Student: This site on ribonuclease H mixes helices, strands and glycine-rich loops, with charged groups close to hydrophobic ones. How does a nanobody cover the greasy parts without leaving polar groups buried and unpaired?

The target is: MSVLCSDLCDAECVTTVVYTDGACSGNPGPGGWAWAVVDGGFASGGEAHSTNQRMEIMAAFEAVKSHSGPLEVVSDSTYVVHCFRDRWHDGWKRRGWKNSQRKPVANRDLWEPFIDLVLSRGDVTFRWVKGHAGDPMNDLVDRLAVEAATTQREASGSERPTNLGPADTFGTGESAQGIVDDSRAYPDDDQLSLF

The starting nanobody is: QVQLVESGGGLVQPRGSLRLSCAASGFTSSILMMSWYRQAPGKEREMVSTIILFNNRTNYSDSVKGRFTISRDNAKNTVYLHMNSLKPEDTAVYYCNALARSGSPWGQGTQVTVSS

Backbone model:
Amino acid sequence: MSVLCSDLCDAECVTTVVYTDGACSGNPGPGGWAWAVVDGGFASGGEAHSTNQRMEIMAAFEAVKSHSGPLEVVSDSTYVVHCFRDRWHDGWKRRGWKNSQRKPVANRDLWEPFIDLVLSRGDVTFRWVKGHAGDPMNDLVDRLAVEAATTQREASGSERPTNLGPADTFGTGESAQGIVDDSRAYPDDDQLSLF
Amino acid sequence: QVQLVESGGGLVQPRGSLRLSCAASGFTSSILMMSWYRQAPGKEREMVSTIILFNNRTNYSDSVKGRFTISRDNAKNTVYLHMNSLKPEDTAVYYCNALARSGSPWGQGTQVTVSS
Repeated sequence: MSVLCSDLCDAECVTTVVYTDGACSGNPGPGGWAWAVVDGGFASGGEAHSTNQRMEIMAAFEAVKSHSGPLEVVSDSTYVVHCFRDRWHDGWKRRGWKNSQRKPVANRDLWEPFIDLVLSRGDVTFRWVKGHAGDPMNDLVDRLAVEAATTQREASGSERPTNLGPADTFGTGESAQGIVDDSRAYPDDDQLSLF
Repeated sequence: QVQLVESGGGLVQPRGSLRLSCAASGFTSSILMMSWYRQAPGKEREMVSTIILFNNRTNYSDSVKGRFTISRDNAKNTVYLHMNSLKPEDTAVYYCNALARSGSPWGQGTQVTVSS
């Protein structure tokens, strides 16, 4: 019995680390999604009518679609990260895409193809990052997503932007805080119907 | 926690002008973007204008382009909507919205009425 080491990363086959984030004005309202690779490129795009949760899924989905080797997706969205950490998708598929309250799983149109892609790959992992804690890459993708939500234009490049502008926010320089995702404000202690 | 207070609404004649203000207070350093929305009776709320605070990029709905201008005064933590060439169809309650790390708060709204 042998392990197919040639199909695994050799010493130079390094996992790509991609940060993702979504933003939505008004929620629902104009949305934006973005991803950026630590030492690589980025992409972003808008959706005229969306939600924070949809844009978080979209950002991760676009990142996975855009990369073919081993990938670590870093997100401050517990909605996205915990789905794979806690295997919510297993329950959803077993119940015909109904949640534990027998209601249709929200955002199935994005979730189903995204989950299918991740599972078919087998080399995609997810890591949660505490949003708004000074992580420069998380701050970068937050700003990219906010910009896409406002302009409704796609953008991409082979190198991530390093200067998205000074902190012209009211009274501070570059903030350690990112965009607050309204989906992350759901009650922690009493609503797990997502699963 | 961010609080928003709108002001400046009122009754105005067609082709008139009006300036709305949205004063932000609380944890204002967490705000990335401020927007104006409006809602006319029996209609859904719609985006009017947006300003990104970290680069001053703006956007406008097609219905207000060339007539409305969004601006900011950082010293007062305030965003303005300068409305010119007002039309009866601009009649609505105007709401300020912030996209902030602590949430996405709304003001209570200010009524703008353009006489027909």

Tutor: We can follow that edit by edit, numbering each chain sequentially rather than by an antibody scheme. Every structure and outcome here is a computational prediction about the interface, with nothing measured.

Student: The first trial is p.Phe54Trp in CDR2. The binder's Phe54 rests against Arg143 and Val146 on a target helix.

Tutor: The variant is predicted to bind more weakly. Trp54 keeps those partners and adds a backbone-to-backbone hydrogen bond with the target's Asp168, but the nanobody sits differently. The larger ring may fit only at the expense of the surrounding interface.

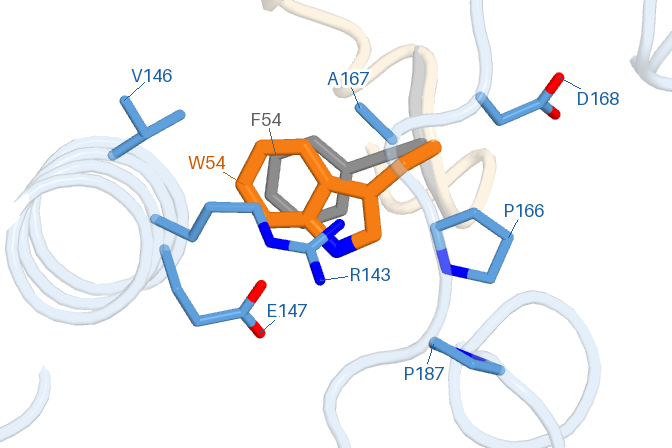
Close-up of p.Phe54Trp near target Arg143, Val146 and Asp168, with the old binder laid onto the new pose, the old side chain gray, the new one orange and target residues blue. Each close-up shows one of several predicted models, with close polar atoms joined by dashes; some don't hold up in repeat predictions, and the text doesn't count them.

Student: What about p.Ile31Tyr in CDR1, where isoleucine just grazes the target's Thr169 and Phe170?

Tutor: By the model, that design is less likely to bind. Tyr31 leans on Phe170, and the binder's Arg72 forms a salt bridge with target Asp168. However, the nanobody moves and its Leu53 loses Thr169, so the extra bulk may disturb neighboring packing.

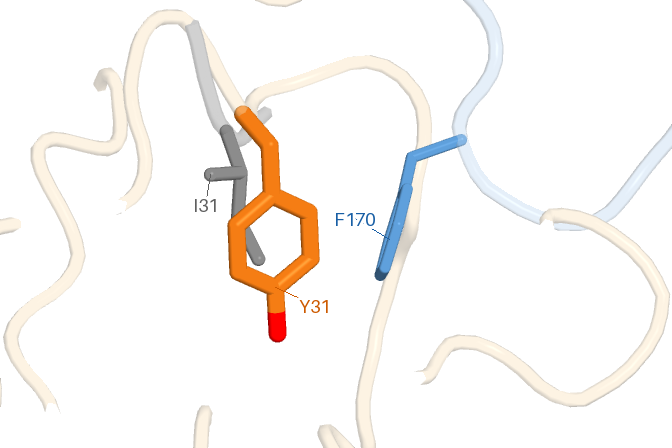
Close-up of p.Ile31Tyr beside target Phe170, with the old binder laid onto the new pose.

Student: In CDR3, Ser104 has no consistent partner on the target. How does p.Ser104Asp fare?

Tutor: It is far less likely to bind, by the model, which finds no reliable placement for the nanobody. That leaves no contacts to interpret, though a carboxylate could be costly to bury here.

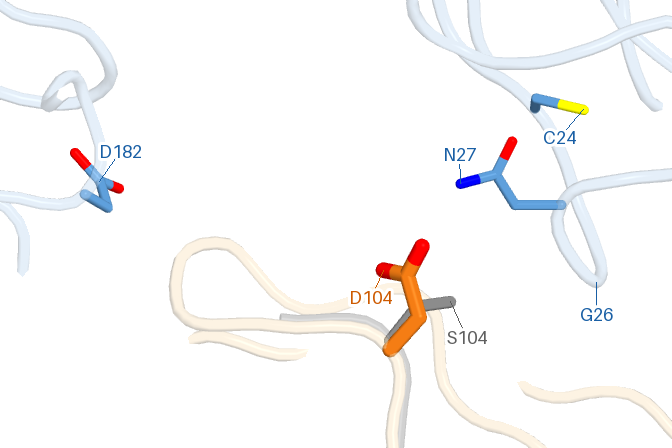
Close-up of p.Ser104Asp with target Cys24, Gly26, Asn27 and Asp182.

Student: And p.Ser30His? That CDR1 serine also lacks a regular partner.

Tutor: Predicted binding is essentially unchanged. His30 brushes the target's His132, and the binder's Arg101 gains a hydrogen bond to the backbone of His132. These additions apparently count for little, and Ser30 stays.

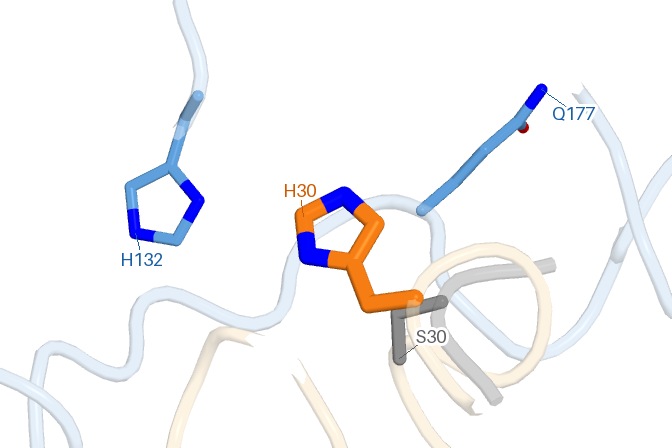
Close-up of p.Ser30His with target His132 and Gln177.

Student: Next is p.Gly103Leu, at a CDR3 glycine that makes no lasting contact.

Tutor: Binding is predicted to be much weaker. Leu103 finds no partner either, and the nanobody resettles. It gains polar links to the target's Asp168 and Gly171, but binder Thr28, Leu53 and Arg57 lose their hold on Phe170, Thr169 and Thr151, respectively. Glycine may permit a loop shape that leucine cannot adopt.

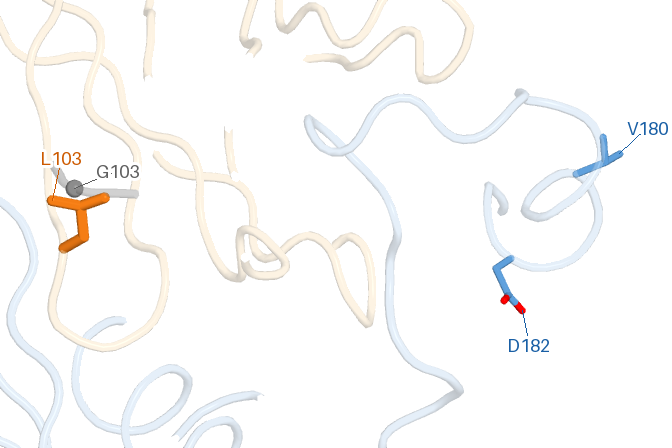
Close-up of p.Gly103Leu with target Val180 and Asp182.

Student: The binder's Met33, in CDR1, lies against the target's Ser25 and Val146. What happens with p.Met33Leu?

Tutor: This one is predicted to bind more tightly and becomes the best design so far. Leu33 keeps Val146 and gives up Ser25. A less flexible hydrophobic side chain may suit these surroundings, but the contacts alone don't explain the gain.

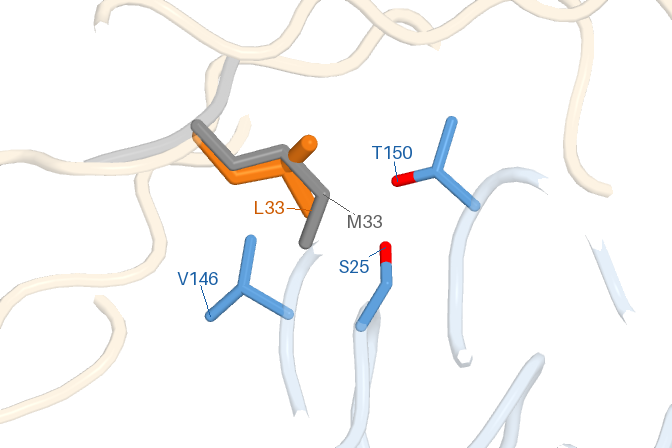
Close-up of p.Met33Leu with target Ser25, Val146 and Thr150.

Student: With Leu33 carried forward, we come to p.Leu53Asp. This CDR2 leucine nestles against the target's Thr169 and Phe170.

Tutor: The model makes it less likely to bind. Asp53 holds neither residue, the binder's Met34 loses Phe170, and the repositioned nanobody brings its Met47 against target Pro30. A charged group is probably a poor substitute for hydrocarbon beside that aromatic ring.

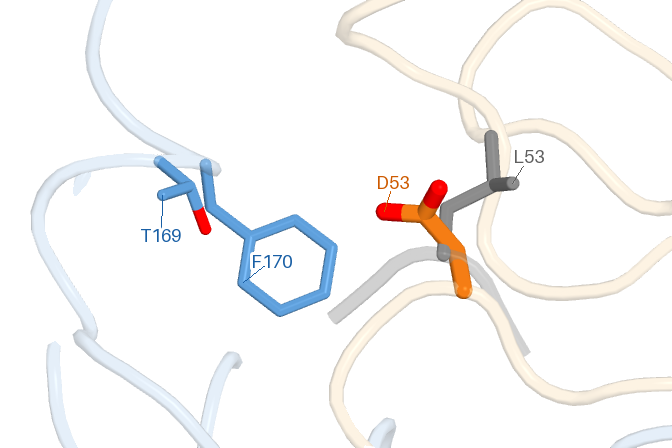
Close-up of p.Leu53Asp with target Thr169 and Phe170.

Student: Now p.Phe27Trp, p.Phe54Ile and p.Arg101Leu come together. In the best design so far, Phe27 touches the target's Ser175, and Phe54 covers Arg143, Val146 and Leu164. Arg101 lies along Gly131 and His132 and forms a salt bridge with Asp76.

Tutor: The combination is much less likely to bind, by the model, and yields no trustworthy arrangement of the complex. Removing a charge pair and reshaping aromatic contacts could each hurt, but their effects can't be separated.

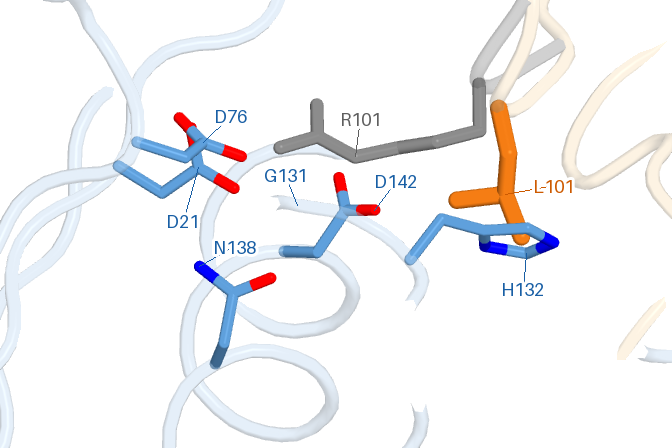
Close-up of p.Arg101Leu near target Asp76, Gly131, His132 and Asp142, with the variant laid onto the earlier design's pose.

Student: What does p.Thr50Asn do? The CDR2 threonine only skims the target's Ser25 and Thr150.

Tutor: Predicted affinity falls sharply. Asn50 still skims Thr150, and the binder's Leu33 now meets that residue. But Leu33 and Ile52 both lose target Val146, and framework Tyr37 no longer lies against target Gly26. Threonine's compact, branched shape may support its neighbors despite its own light contact.

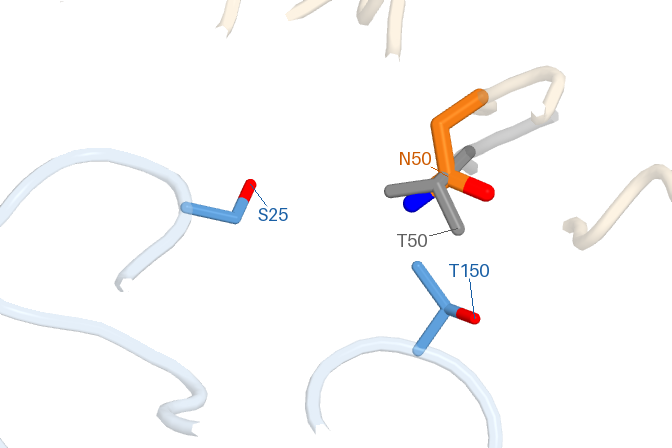
Close-up of p.Thr50Asn with target Ser25 and Thr150.

Student: Then there is p.Gly26Gln, at the binder's own Gly26 in CDR1, which makes glancing contact with target Glu174.

Tutor: Weaker binding is predicted. Gln26 finds no dependable partner, and the binder's Leu53 slips off target Thr169. An altered CDR1 backbone could be responsible, though the contacts leave the cause unclear.

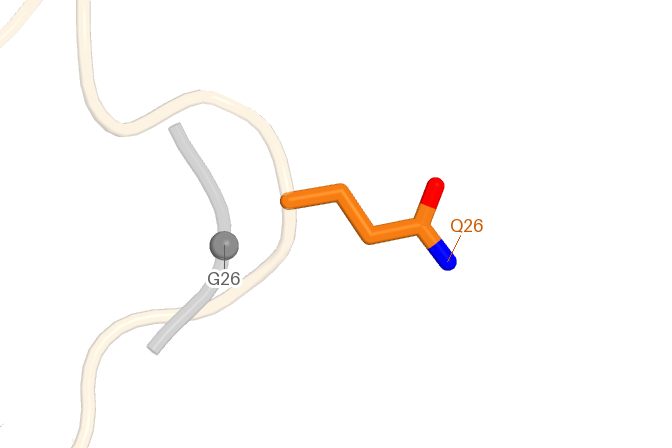
Close-up of p.Gly26Gln, with no target residue near enough to draw.

Student: How about p.Phe27Tyr, p.Ser29Asn and p.Leu53Val together? Phe27 meets target Ser175, Ser29 hydrogen-bonds to the backbone of Glu174, and Leu53 sits on Thr169 and Phe170.

Tutor: That design is predicted to bind far more weakly. Tyr27 reaches the target's Glu174 and Ile179. Asn29 keeps the hydrogen bond while touching Thr169, Glu174 and Ser175, and Val53 retains leucine's partners. The binder's Ala24, Thr28 and Arg72 also make new contacts with Phe170. None of this explains the drop or singles out an edit, so added contacts need not mean a better design.

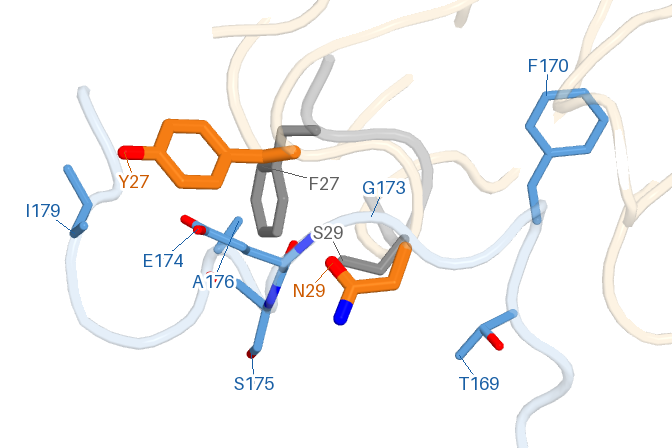
Close-up of p.Ser29Asn and p.Phe27Tyr with target Thr169, Phe170, Glu174, Ser175 and Ile179.

Student: Another trial combines p.Ser35Tyr, p.Thr50Tyr and p.Ile52Val. Ser35 hydrogen-bonds to target Ser25, Thr50 lightly meets Ser25 and Thr150, and Ile52 lies across Val146, Glu147 and Thr150.

Tutor: Binding becomes far less likely, by the model, and the nanobody docks elsewhere. Tyr35 hydrogen-bonds to the target's Asp116, Tyr50 rests against it, and Val52 meets Ser120. The tyrosines may be too large for the original site, although no edit is tested alone.

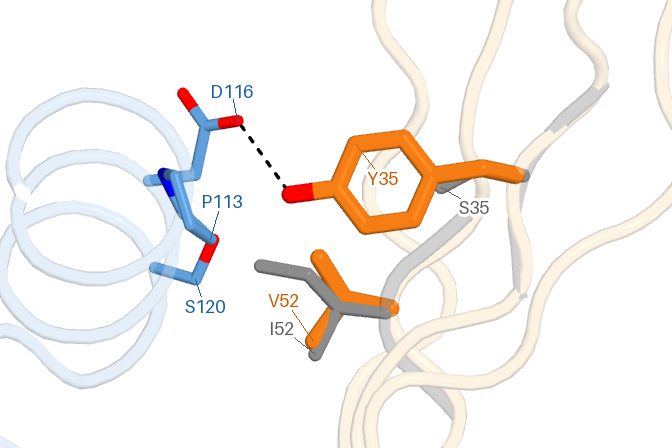
Close-up of p.Ile52Val and p.Ser35Tyr near target Pro113, Asp116 and Ser120, with the old binder laid onto the new pose.

Student: The binder's Thr28, in CDR1, presses against target Phe170. What comes of p.Thr28His?

Tutor: It is predicted to bind less tightly. His28 leaves Phe170 and only brushes the target's Gly178 and Ile179. Threonine's small, methyl-bearing side chain probably fits against the ring better.

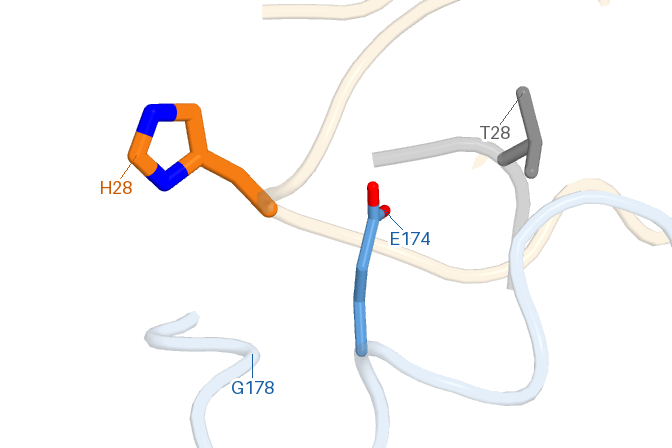
Close-up of p.Thr28His near target Glu174 and Gly178, with the old binder laid onto the new pose.

Student: And p.Arg57Leu in CDR2? The arginine forms a salt bridge with the target's Glu147 and lies against Thr151.

Tutor: The model rates this more likely to bind, making it the best design so far. Leu57 keeps Thr151 without the salt bridge. An exposed charge pair often yields little because water competes for both partners, so leucine may supply the useful packing with less flexibility to lose.

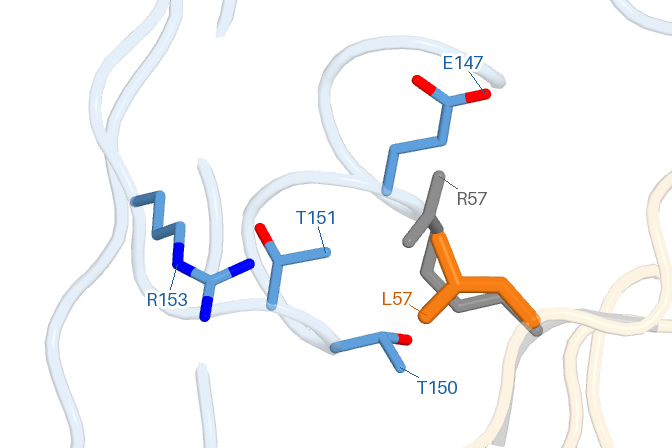
Close-up of p.Arg57Leu with target Glu147, Thr150, Thr151 and Arg153.

Student: Keeping Leu33 and Leu57, what does p.Ser104Asn do at that unpartnered CDR3 serine?

Tutor: The design is about as likely to bind as before, by the model, so the edit isn't retained. Asn104 hydrogen-bonds to the target's Asn52 and Cys24 backbone and touches Asn27, while the binder's Leu99 settles against Cys24. The new bonds may merely repay the loss of bound water. Since aspartate is similar in size, its earlier result probably reflects its charge.

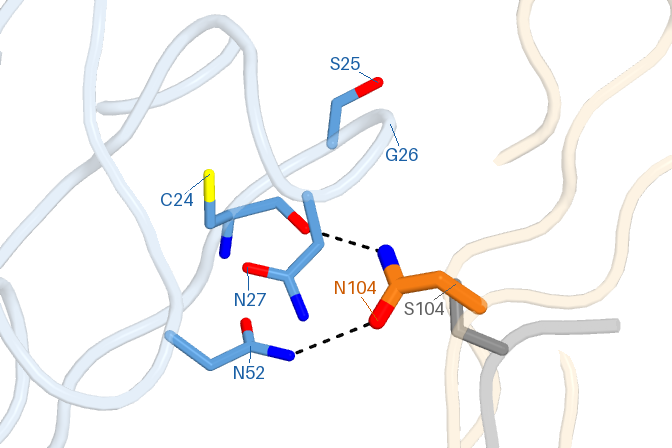
Close-up of p.Ser104Asn with target Cys24, Ser25, Gly26, Asn27 and Asn52.

Student: Now take p.Leu33Met, p.Leu99Phe and p.Ser104Asn together. Leu33 contacts target Val146, Leu99 in CDR3 grazes Ala23, Cys24 and Val146, and Ser104 has no stable partner.

Tutor: Tighter binding is predicted, and all these edits pass into the best design so far. The nanobody adjusts its position, with Met33 spanning the target's Cys24, Ser25 and Val146, and Phe99 resting on Ala23 and Val146. Asn104 makes the same contacts as before, and the binder's Leu32 gains target Asp142.

Asn104 alone changes little, and methionine trails leucine in the earlier setting, so Phe99 is a plausible contributor. The edits may also depend on one another.

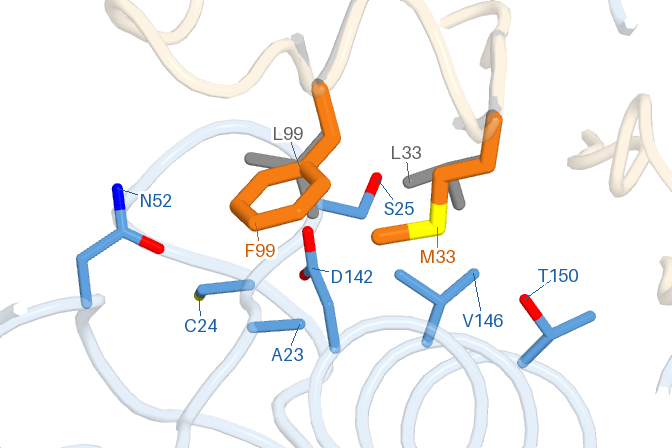
Close-up of p.Leu99Phe and p.Leu33Met near target Ala23, Cys24, Ser25 and Val146, with the old binder laid onto the new pose.

Student: What about p.Phe99Val, replacing the ring that rests on target Ala23 and Val146?

Tutor: Predicted binding weakens. The nanobody moves, and Val99 makes only faint contact with the target's Cys24, Ser25 and Val146. Valine seems too short to fill the space, which supports a role for the larger side chain.

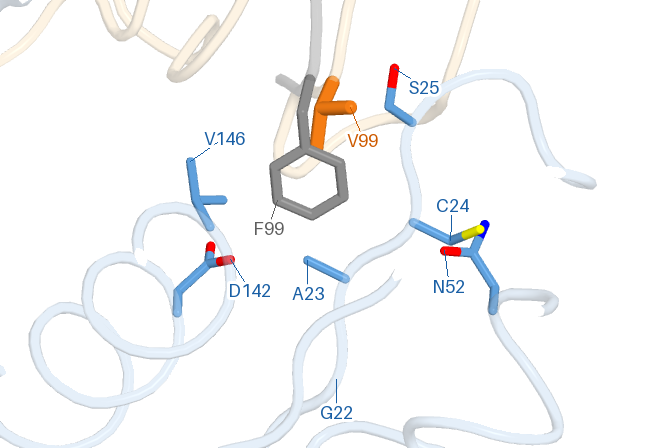
Close-up of p.Phe99Val with target Ala23, Cys24, Ser25 and Val146.

Student: Which design is best overall?

Tutor: The one carrying p.Arg57Leu, p.Leu99Phe and p.Ser104Asn, with position 33 back to methionine. It is predicted to bind far more tightly than the starting nanobody, and its interface is modelled with confidence.

Its sequence is: QVQLVESGGGLVQPRGSLRLSCAASGFTSSILMMSWYRQAPGKEREMVSTIILFNNLTNYSDSVKGRFTISRDNAKNTVYLHMNSLKPEDTAVYYCNAFARSGNPWGQGTQVTVSS

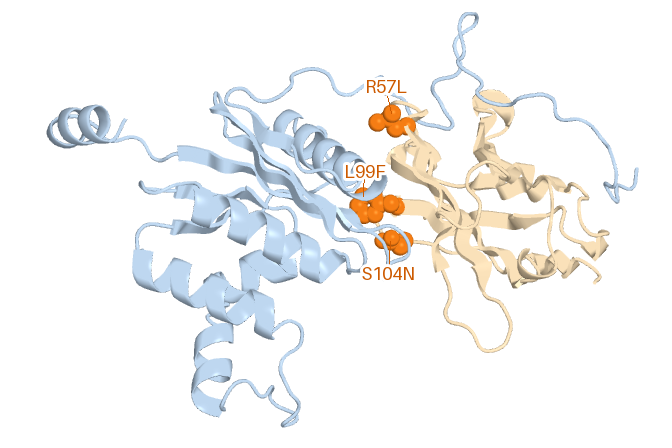
The whole final complex, with the target pale blue, the binder pale orange and side chains that differ from the start as orange spheres.

Student: So what does this target want from a binder?

Tutor: The predictions favor hydrophobic cover around the target's Val146, supplied by binder Leu32, Met33, Ile52, Phe54 and Phe99. Position 99 does better with phenylalanine than valine, while the choice of methionine or leucine at 33 may depend on its neighbors. Farther along that helix, compact Thr50 suits target Thr150, and leucine is favored over arginine at 57. The target's Phe170 is best met by modest, uncharged side chains such as Thr28, Ile31 and Leu53.

The target's stretch from Cys24 to Asn27 takes neutral hydrogen-bonding partners. The binder's Ser35, Tyr37, Asn97 and Asn104 fill that role, although Asn104 brings no clear predicted gain alone.

The predictions argue against aspartate at binder positions 53 and 104, asparagine at 50, and bulkier rings at 28, 31 and 54. They also favor keeping the binder's Gly26 and Gly103, and avoiding new contacts that displace the existing hydrophobic fit.